# Designing a minibinder against a Paracoccus META domain protein

The target is a META domain-containing protein from Paracoccus.

Target sequence: MTSWPKLIPLLLMSACSTPELPEAQRINGVDWILVEMDGLPWGADVSLRIDGDRLTGVGPCNAYAAAQAATPPGFAARGIEPTDLPCADSERRRAEAEYIDRLGRVEAMRRDGSRLVLTGPGTEMIFAKREARGDEVF

Starting minibinder: DRRRRDRRRDDRERDRRVMRQLRREFRQLKKDKKYTRKILRRLYRLFRFLLRFSPGNPEFRKLALKVGKRIKKYEAKLNQ

Structure prediction before any mutation:
Amino acid sequence: MTSWPKLIPLLLMSACSTPELPEAQRINGVDWILVEMDGLPWGADVSLRIDGDRLTGVGPCNAYAAAQAATPPGFAARGIEPTDLPCADSERRRAEAEYIDRLGRVEAMRRDGSRLVLTGPGTEMIFAKREARGDEVF
Amino acid sequence: DRRRRDRRRDDRERDRRVMRQLRREFRQLKKDKKYTRKILRRLYRLFRFLLRFSPGNPEFRKLALKVGKRIKKYEAKLNQ
């Protein structure tokens, strides 16, 4: 005598959409601009974008990509790979090299109001959102 | 949503700026006729970067295909 399993509707495997994080908490997909390094104003053009396990950005001379190898609120830029354009401006070369070195030291990230804060041994970087030209909200 | 629209505009502007840099880099690499392993390594780096930087932008993949063809040419010359 064979017994049939009870019909369990496999359609109850939930296709629930994961709620999006509130905009005030969102870190991914934002064009972050470096504005402070270790408490001092930062003057060179540096951007960072975080998209899950992918880091991208534009430095003073070259763009770059890396893997984000840690789980938030951890941060670990691994395999940082810039493009290879020559850069005649020594101040931009130095700023780019300093940024890339510091990015490699970061171990944690948090959002602080409208800013992104990256921290690690001897390193603190504060990023602001890129200012949009058509944005009339604060 | 205005914020979503602003982010898309910012993404396009960033991609356009970076694409100009990458096309310039490729042009410089194409001018070197020495067929050295140094240039081949730079072509591989450029190829990887094009695939990583903006996966949703097909212009990056189109340029990566051109770089890939150049890589094949370099590999053939170095093996002669």

Every structure and binding outcome here is a computer prediction, not a measurement.

1. Q: With binder substitutions D11->E, R14->H, Q21->Y and Q28->H, is binding tightened or loosened? A: Tightened, the prediction says. On the binder's first helix, Q21 rests only on target L85, while the larger Y21 also covers target V58, C61, N62 and A63. H14 keeps a hydrogen bond to target T56 without putting an arginine beside target R49. E11 gives up the salt bridge to that R49, and H28 settles against target P86. Broader packing and less repulsion may explain the gain. This candidate becomes the parent, the design that further substitutions build on.

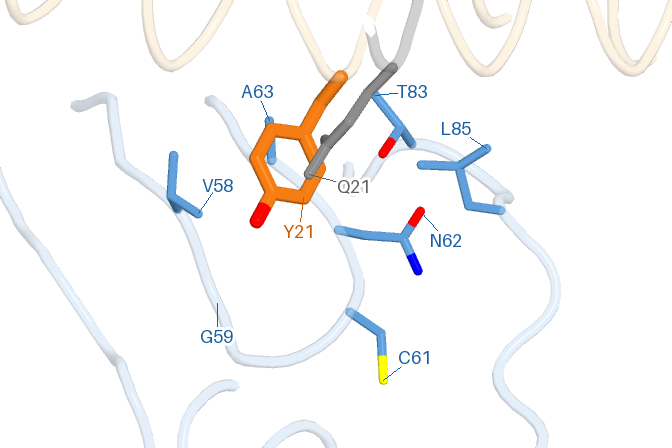
Q21->Y, with the old side chain gray, the new one orange, and target residues including V58, N62, A63 and L85 blue. In every panel, a dashed line is a polar contact in that particular model; the discussion ignores those that don't recur across predictions.

2. Q: Should E11->R, R17->E, R24->K and E25->S be avoided? A: No, together they boost predicted binding. Binder position 17 goes from a like-charge encounter with target R130 to a salt bridge with it. S25 removes a negative charge beside target D84 and hydrogen-bonds to it, while K24 stays on target L85. Better charge matching plausibly outweighs placing R11 near target R49 and R54. This is the new parent.

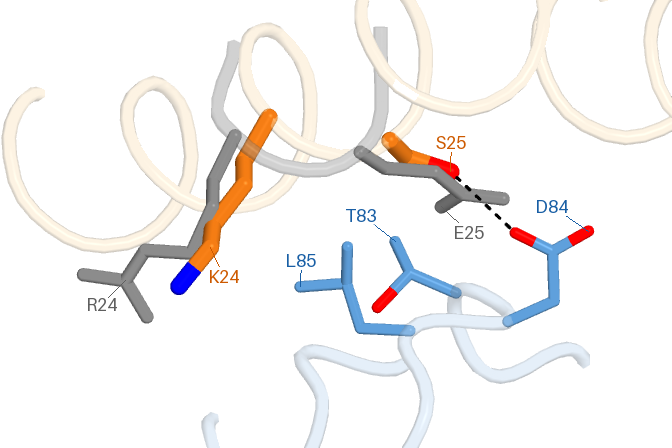
E25->S and R24->K beside target T83, D84 and L85.

3. Q: In what direction, if any, would Y21->L, L22->S and R45->K move binding? A: Sharply downward, as modelled. L21 reaches target L85 but loses the tyrosine's contact with target V58. K45, though still positive, drops the salt bridge to target D84, and binder E17 loses its own to target R130. Position 22 only grazes the target either way. The parent stays.

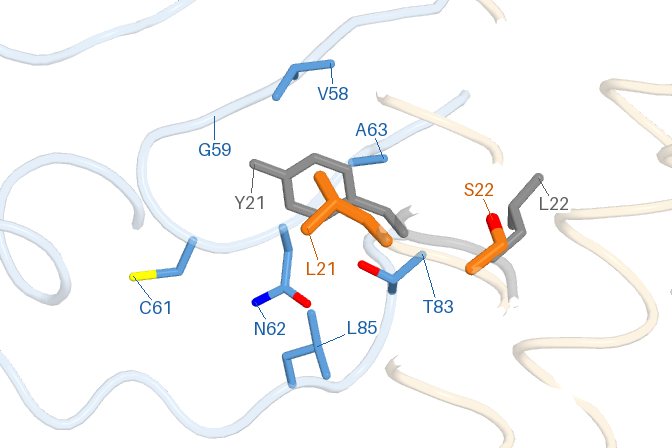
Y21->L and L22->S near target V58, A63, T83 and L85.

4. Q: Would a candidate with H14->A, E17->Q, Y21->W and R42->E lose its grip? A: Yes, its predicted grip loosens greatly. No reliable pose emerges, so only the old contacts offer clues. Alanine cannot supply histidine's hydrogen bond to target T56, Q17 has no charge to pair with target R130, and E42 would face another acid, target D84. Nothing carries forward.

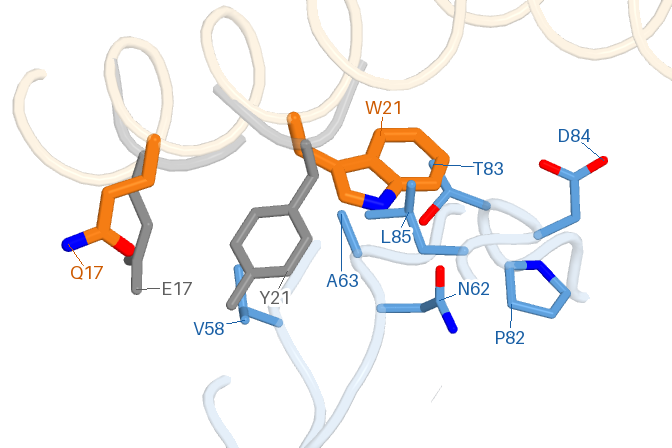
Y21->W and E17->Q, overlaid on the parent's pose, with target V58, N62 and A63.

5. Q: With V18->I, L43->V and F53->M, is binding tightened or loosened? A: Tightened, by the look of the model. V18 only brushes the target, whereas the larger I18 sits against target G57. In the binder's loop, flexible M53 keeps phenylalanine's contact with target T56, and position 43 has no lasting contact before or after. A snugger fit against the target strand may be the reason. All three substitutions enter the parent.

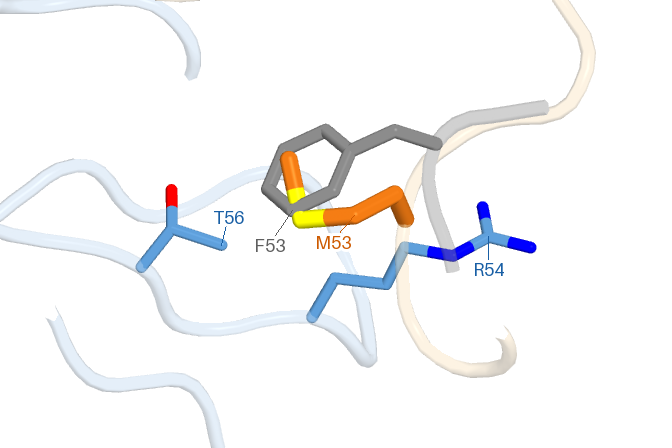
F53->M beside target R54 and T56.

6. Q: Should E17->K, Y21->F, K24->N and R52->F be avoided? A: As a set, yes: computed binding drops steeply. K17 replaces the salt bridge to target R130 with a like charge. F21 leaves target N62 and A63, and N24 lets go of target L85. F52 trades a hydrogen bond to the backbone of target G79 for contact with target R54, and the binder shifts position. The parent is kept.

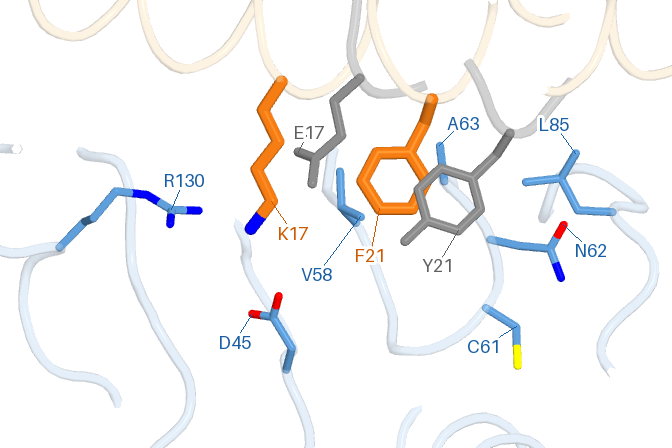
Y21->F and E17->K with target V58, L85 and R130.

7. Q: Which way, if any, would R7->Y, I18->F, S25->Q and R42->Y move binding? A: Far downward in the prediction, with no trustworthy pose. Tyrosines cannot replace the salt bridges from binder R7 and R42 to target E23 and D84. Bulkier side chains at 18 and 25 might also crowd target G57 and T83. The parent stands.

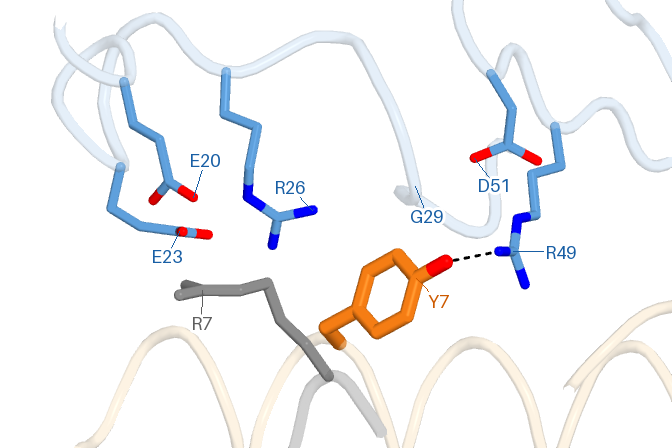
R7->Y among target E20, E23 and R26.

8. Q: If a candidate with R7->D, R11->E, S25->N and R52->I were made, would it lose its grip? A: Yes, its grip is expected to loosen severely. In the parent, R7 and R11 pair with target E23 and D51, so acids here could turn attraction into repulsion. The new pose is too uncertain to confirm this, and the candidate is dropped.

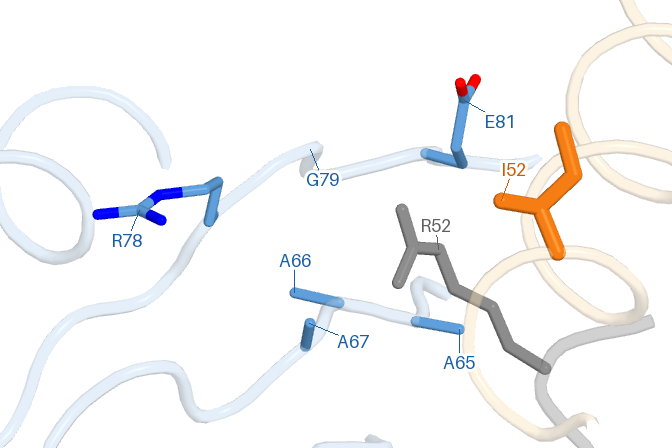
R52->I, overlaid on the parent's pose, with target A65, A66 and G79.

9. Q: Do R7->Y, Y21->G, F49->Y and R52->N tighten binding or loosen it? A: They loosen predicted binding drastically, leaving no dependable pose. Glycine removes the ring lying on target V58, N62 and A63, and Y7 cannot form a salt bridge with target E23. Binder F49 nestles among target A63 to A65 and E81 to T83, where an added hydroxyl may fit poorly. The parent is unchanged.

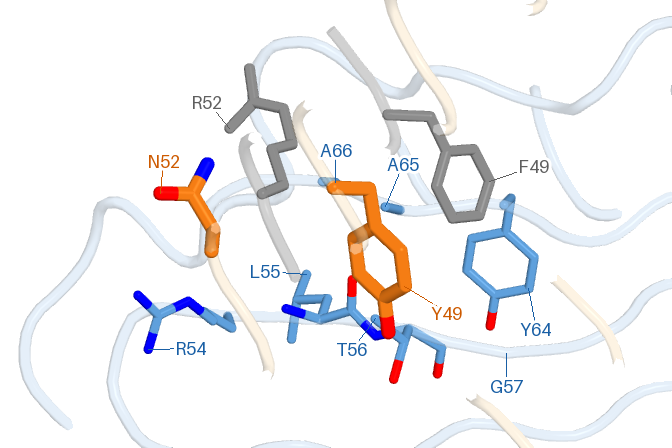
F49->Y and R52->N, overlaid on the parent's pose, near target T56, Y64 and A65.

10. Q: Are Y21->R, Y44->K, R52->I and P55->D best avoided? A: In combination, yes: modelled binding drops. R21 still lies along target N62 and A63 but misses target V58, and binder E17 loses its salt bridge to target R130. I52 exchanges target A66 and G79 for target R54, while K44 and D55 make little or no contact. The parent remains.

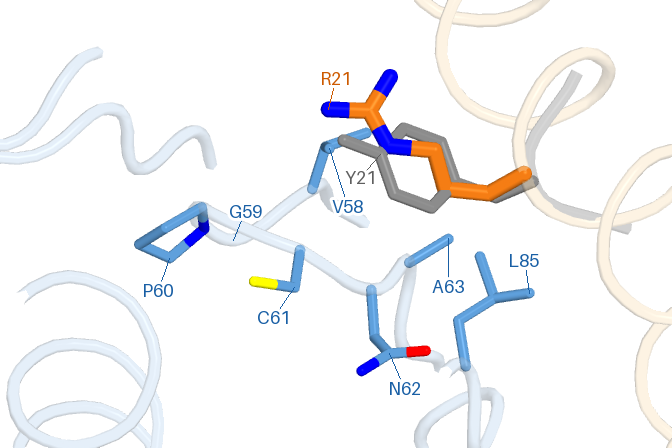
Y21->R with target V58, N62, A63 and L85.

11. Q: In what direction, if any, would R11->H, K24->N, R52->Y and S54->K move binding? A: Downward, by the calculation. H11 gives up the salt bridge to target D51, and binder R45 loses its link to target D84. Y52 spreads over target R54 and A65 to A67, apparently without making up the difference. Contacts at binder positions 24 and 54 hardly change. None of these substitutions is kept.

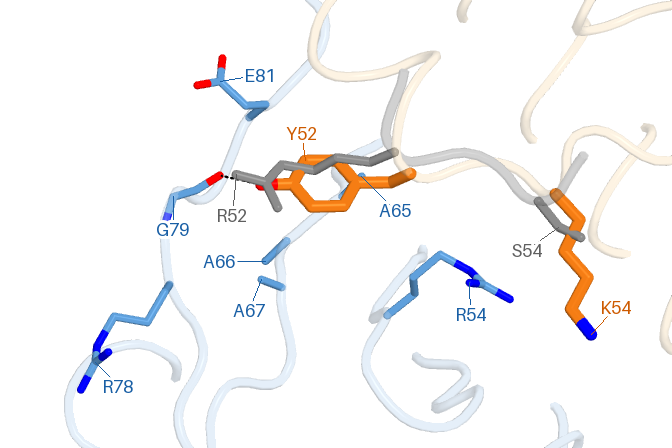
R52->Y and S54->K near target R54, A65, A66 and A67.

12. Q: Would a candidate carrying E17->M, I18->R, Y21->H and R52->E lose its hold? A: Yes, its predicted hold is far weaker, and its placement is unclear. M17 cannot pair with target R130, R18 brings a long, charged chain to where isoleucine meets target G57, and H21 offers a smaller ring. Any of these, or the charge reversal at 52, could contribute. The parent stays.

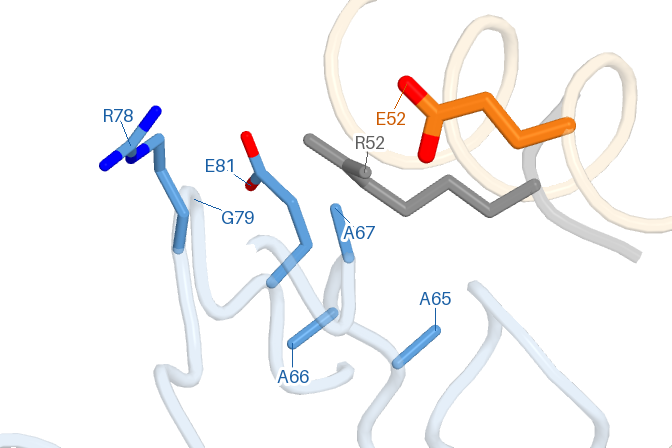
R52->E, overlaid on the parent's pose, with target A65, G79 and E81.

13. Q: With H14->K, R45->H, R48->Y and F49->H, is binding tightened or loosened? A: Greatly loosened, according to the model. The binder adopts a different pose, with Y48 against target V58, P60 and C61, and no stable contacts from K14, H45 or H49. Losing F49's broad packing along with salt bridges to target E81 and D84 probably undermines the original arrangement. The candidate is set aside.

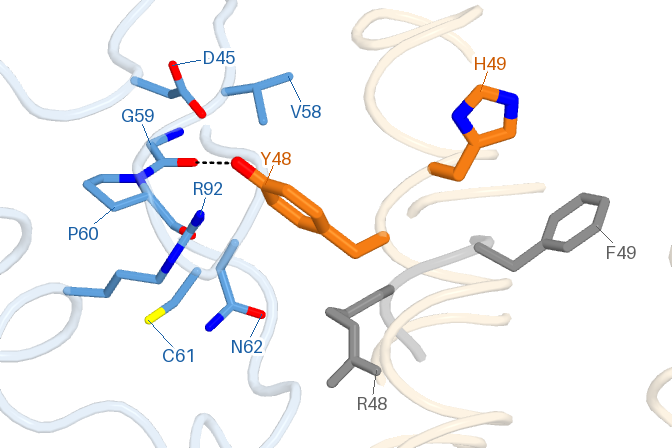
R48->Y and F49->H near target V58, P60 and C61, with the parent overlaid on the new pose.

14. Q: Should I39->T, R52->I and G56->A be avoided? A: Not necessarily; predicted binding is about the same. I52 loses the hydrogen bond to target G79 but still touches target A65 and A66, and adds target R54. T39 makes no steady contact, and A56 only skims the target. This suggests R52 is replaceable, and that other substitutions drive the losses in candidates 8 and 10. With no gain, the parent is retained.

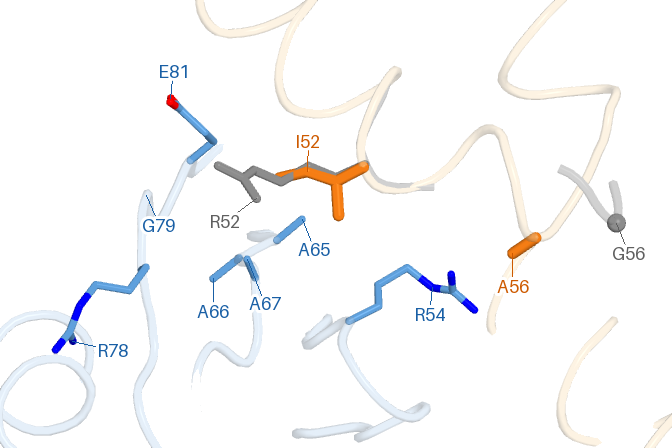
R52->I and G56->A beside target R54, A65 and A66.

15. Q: Where, if anywhere, would E17->Y, M53->T, S54->D and P55->D move binding? A: Steeply downward, as computed. Y17 keeps contact with target V58 but forfeits the salt bridge to target R130. T53 leaves target T56 to hydrogen-bond with target R54, and neither new aspartate finds a lasting partner. The pose shifts, and binder R7 parts from target E23. The parent stands.

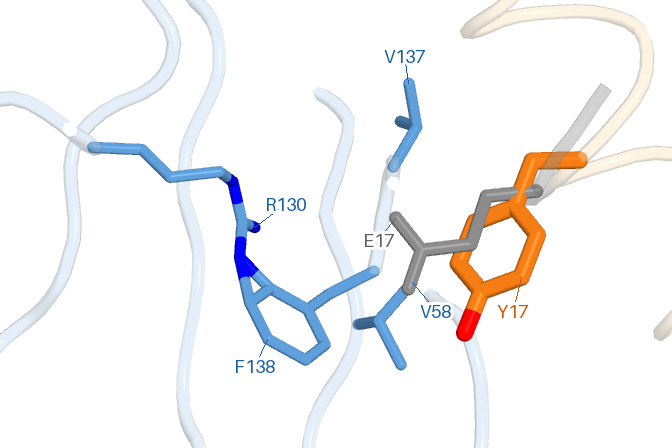
E17->Y with target V58 and R130.

16. Q: If a candidate with E17->F, R45->K and R48->M were made, would it lose its grip? A: Yes, its modelled grip loosens greatly. F17 still leans on target V58, but K45 and M48 disengage, and the three positions lose their salt bridges to target R130, D84 and E81. Nonpolar contact seems a poor substitute for these charge pairs. The substitutions are discarded.

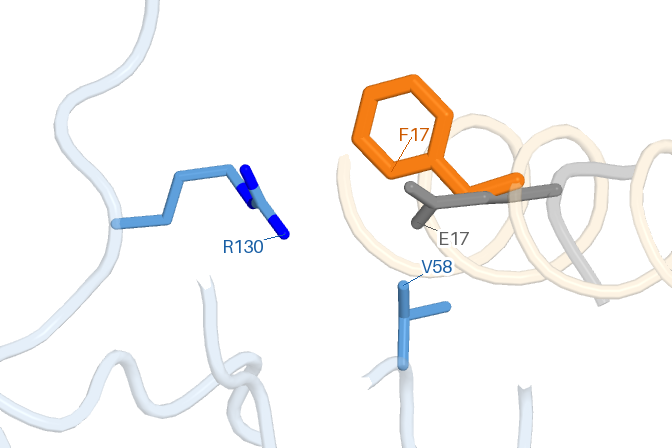
E17->F with target V58 and R130.

The best design is candidate 5, which includes the changes carried from candidates 1 and 2 and is predicted to bind far better than the start.

Final sequence: DRRRRDRRRDRREHDREIMRYLRKSFRHLKKDKKYTRKILRRVYRLFRFLLRMSPGNPEFRKLALKVGKRIKKYEAKLNQ

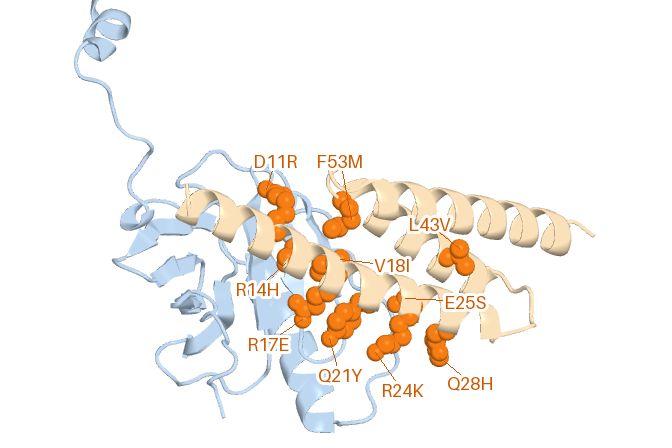
The final complex, with the target pale blue, the binder pale orange, and side chains that differ from the start as orange spheres.

What does this target want from a binder? Every candidate changes several residues, so preferences at single positions are inferences.

On the binder's first helix, the predictions favor tyrosine at 21 across target V58, N62 and A63, isoleucine at 18 against target G57, and histidine at 14 hydrogen-bonding to target T56. A small, uncharged S25 joins K24 and H28 along the target loop from T83 to P86. On the second helix, the aromatic F49 packs broadly, while the nonpolar M53 just beyond it covers target T56.

Around this core, the predictions favor complementary charges: glutamate at 17 for target R130, and arginines at 7 for target E23, 11 for target D51, 42 and 45 for target D84, and 48 for target E81. Position 52 appears to accept isoleucine as well as arginine.

They disfavor combinations that replace Y21 or F49, or that neutralize or reverse those paired charges. Even lysine at 45, which keeps the charge, loses the modelled salt bridge in both candidates that carry it.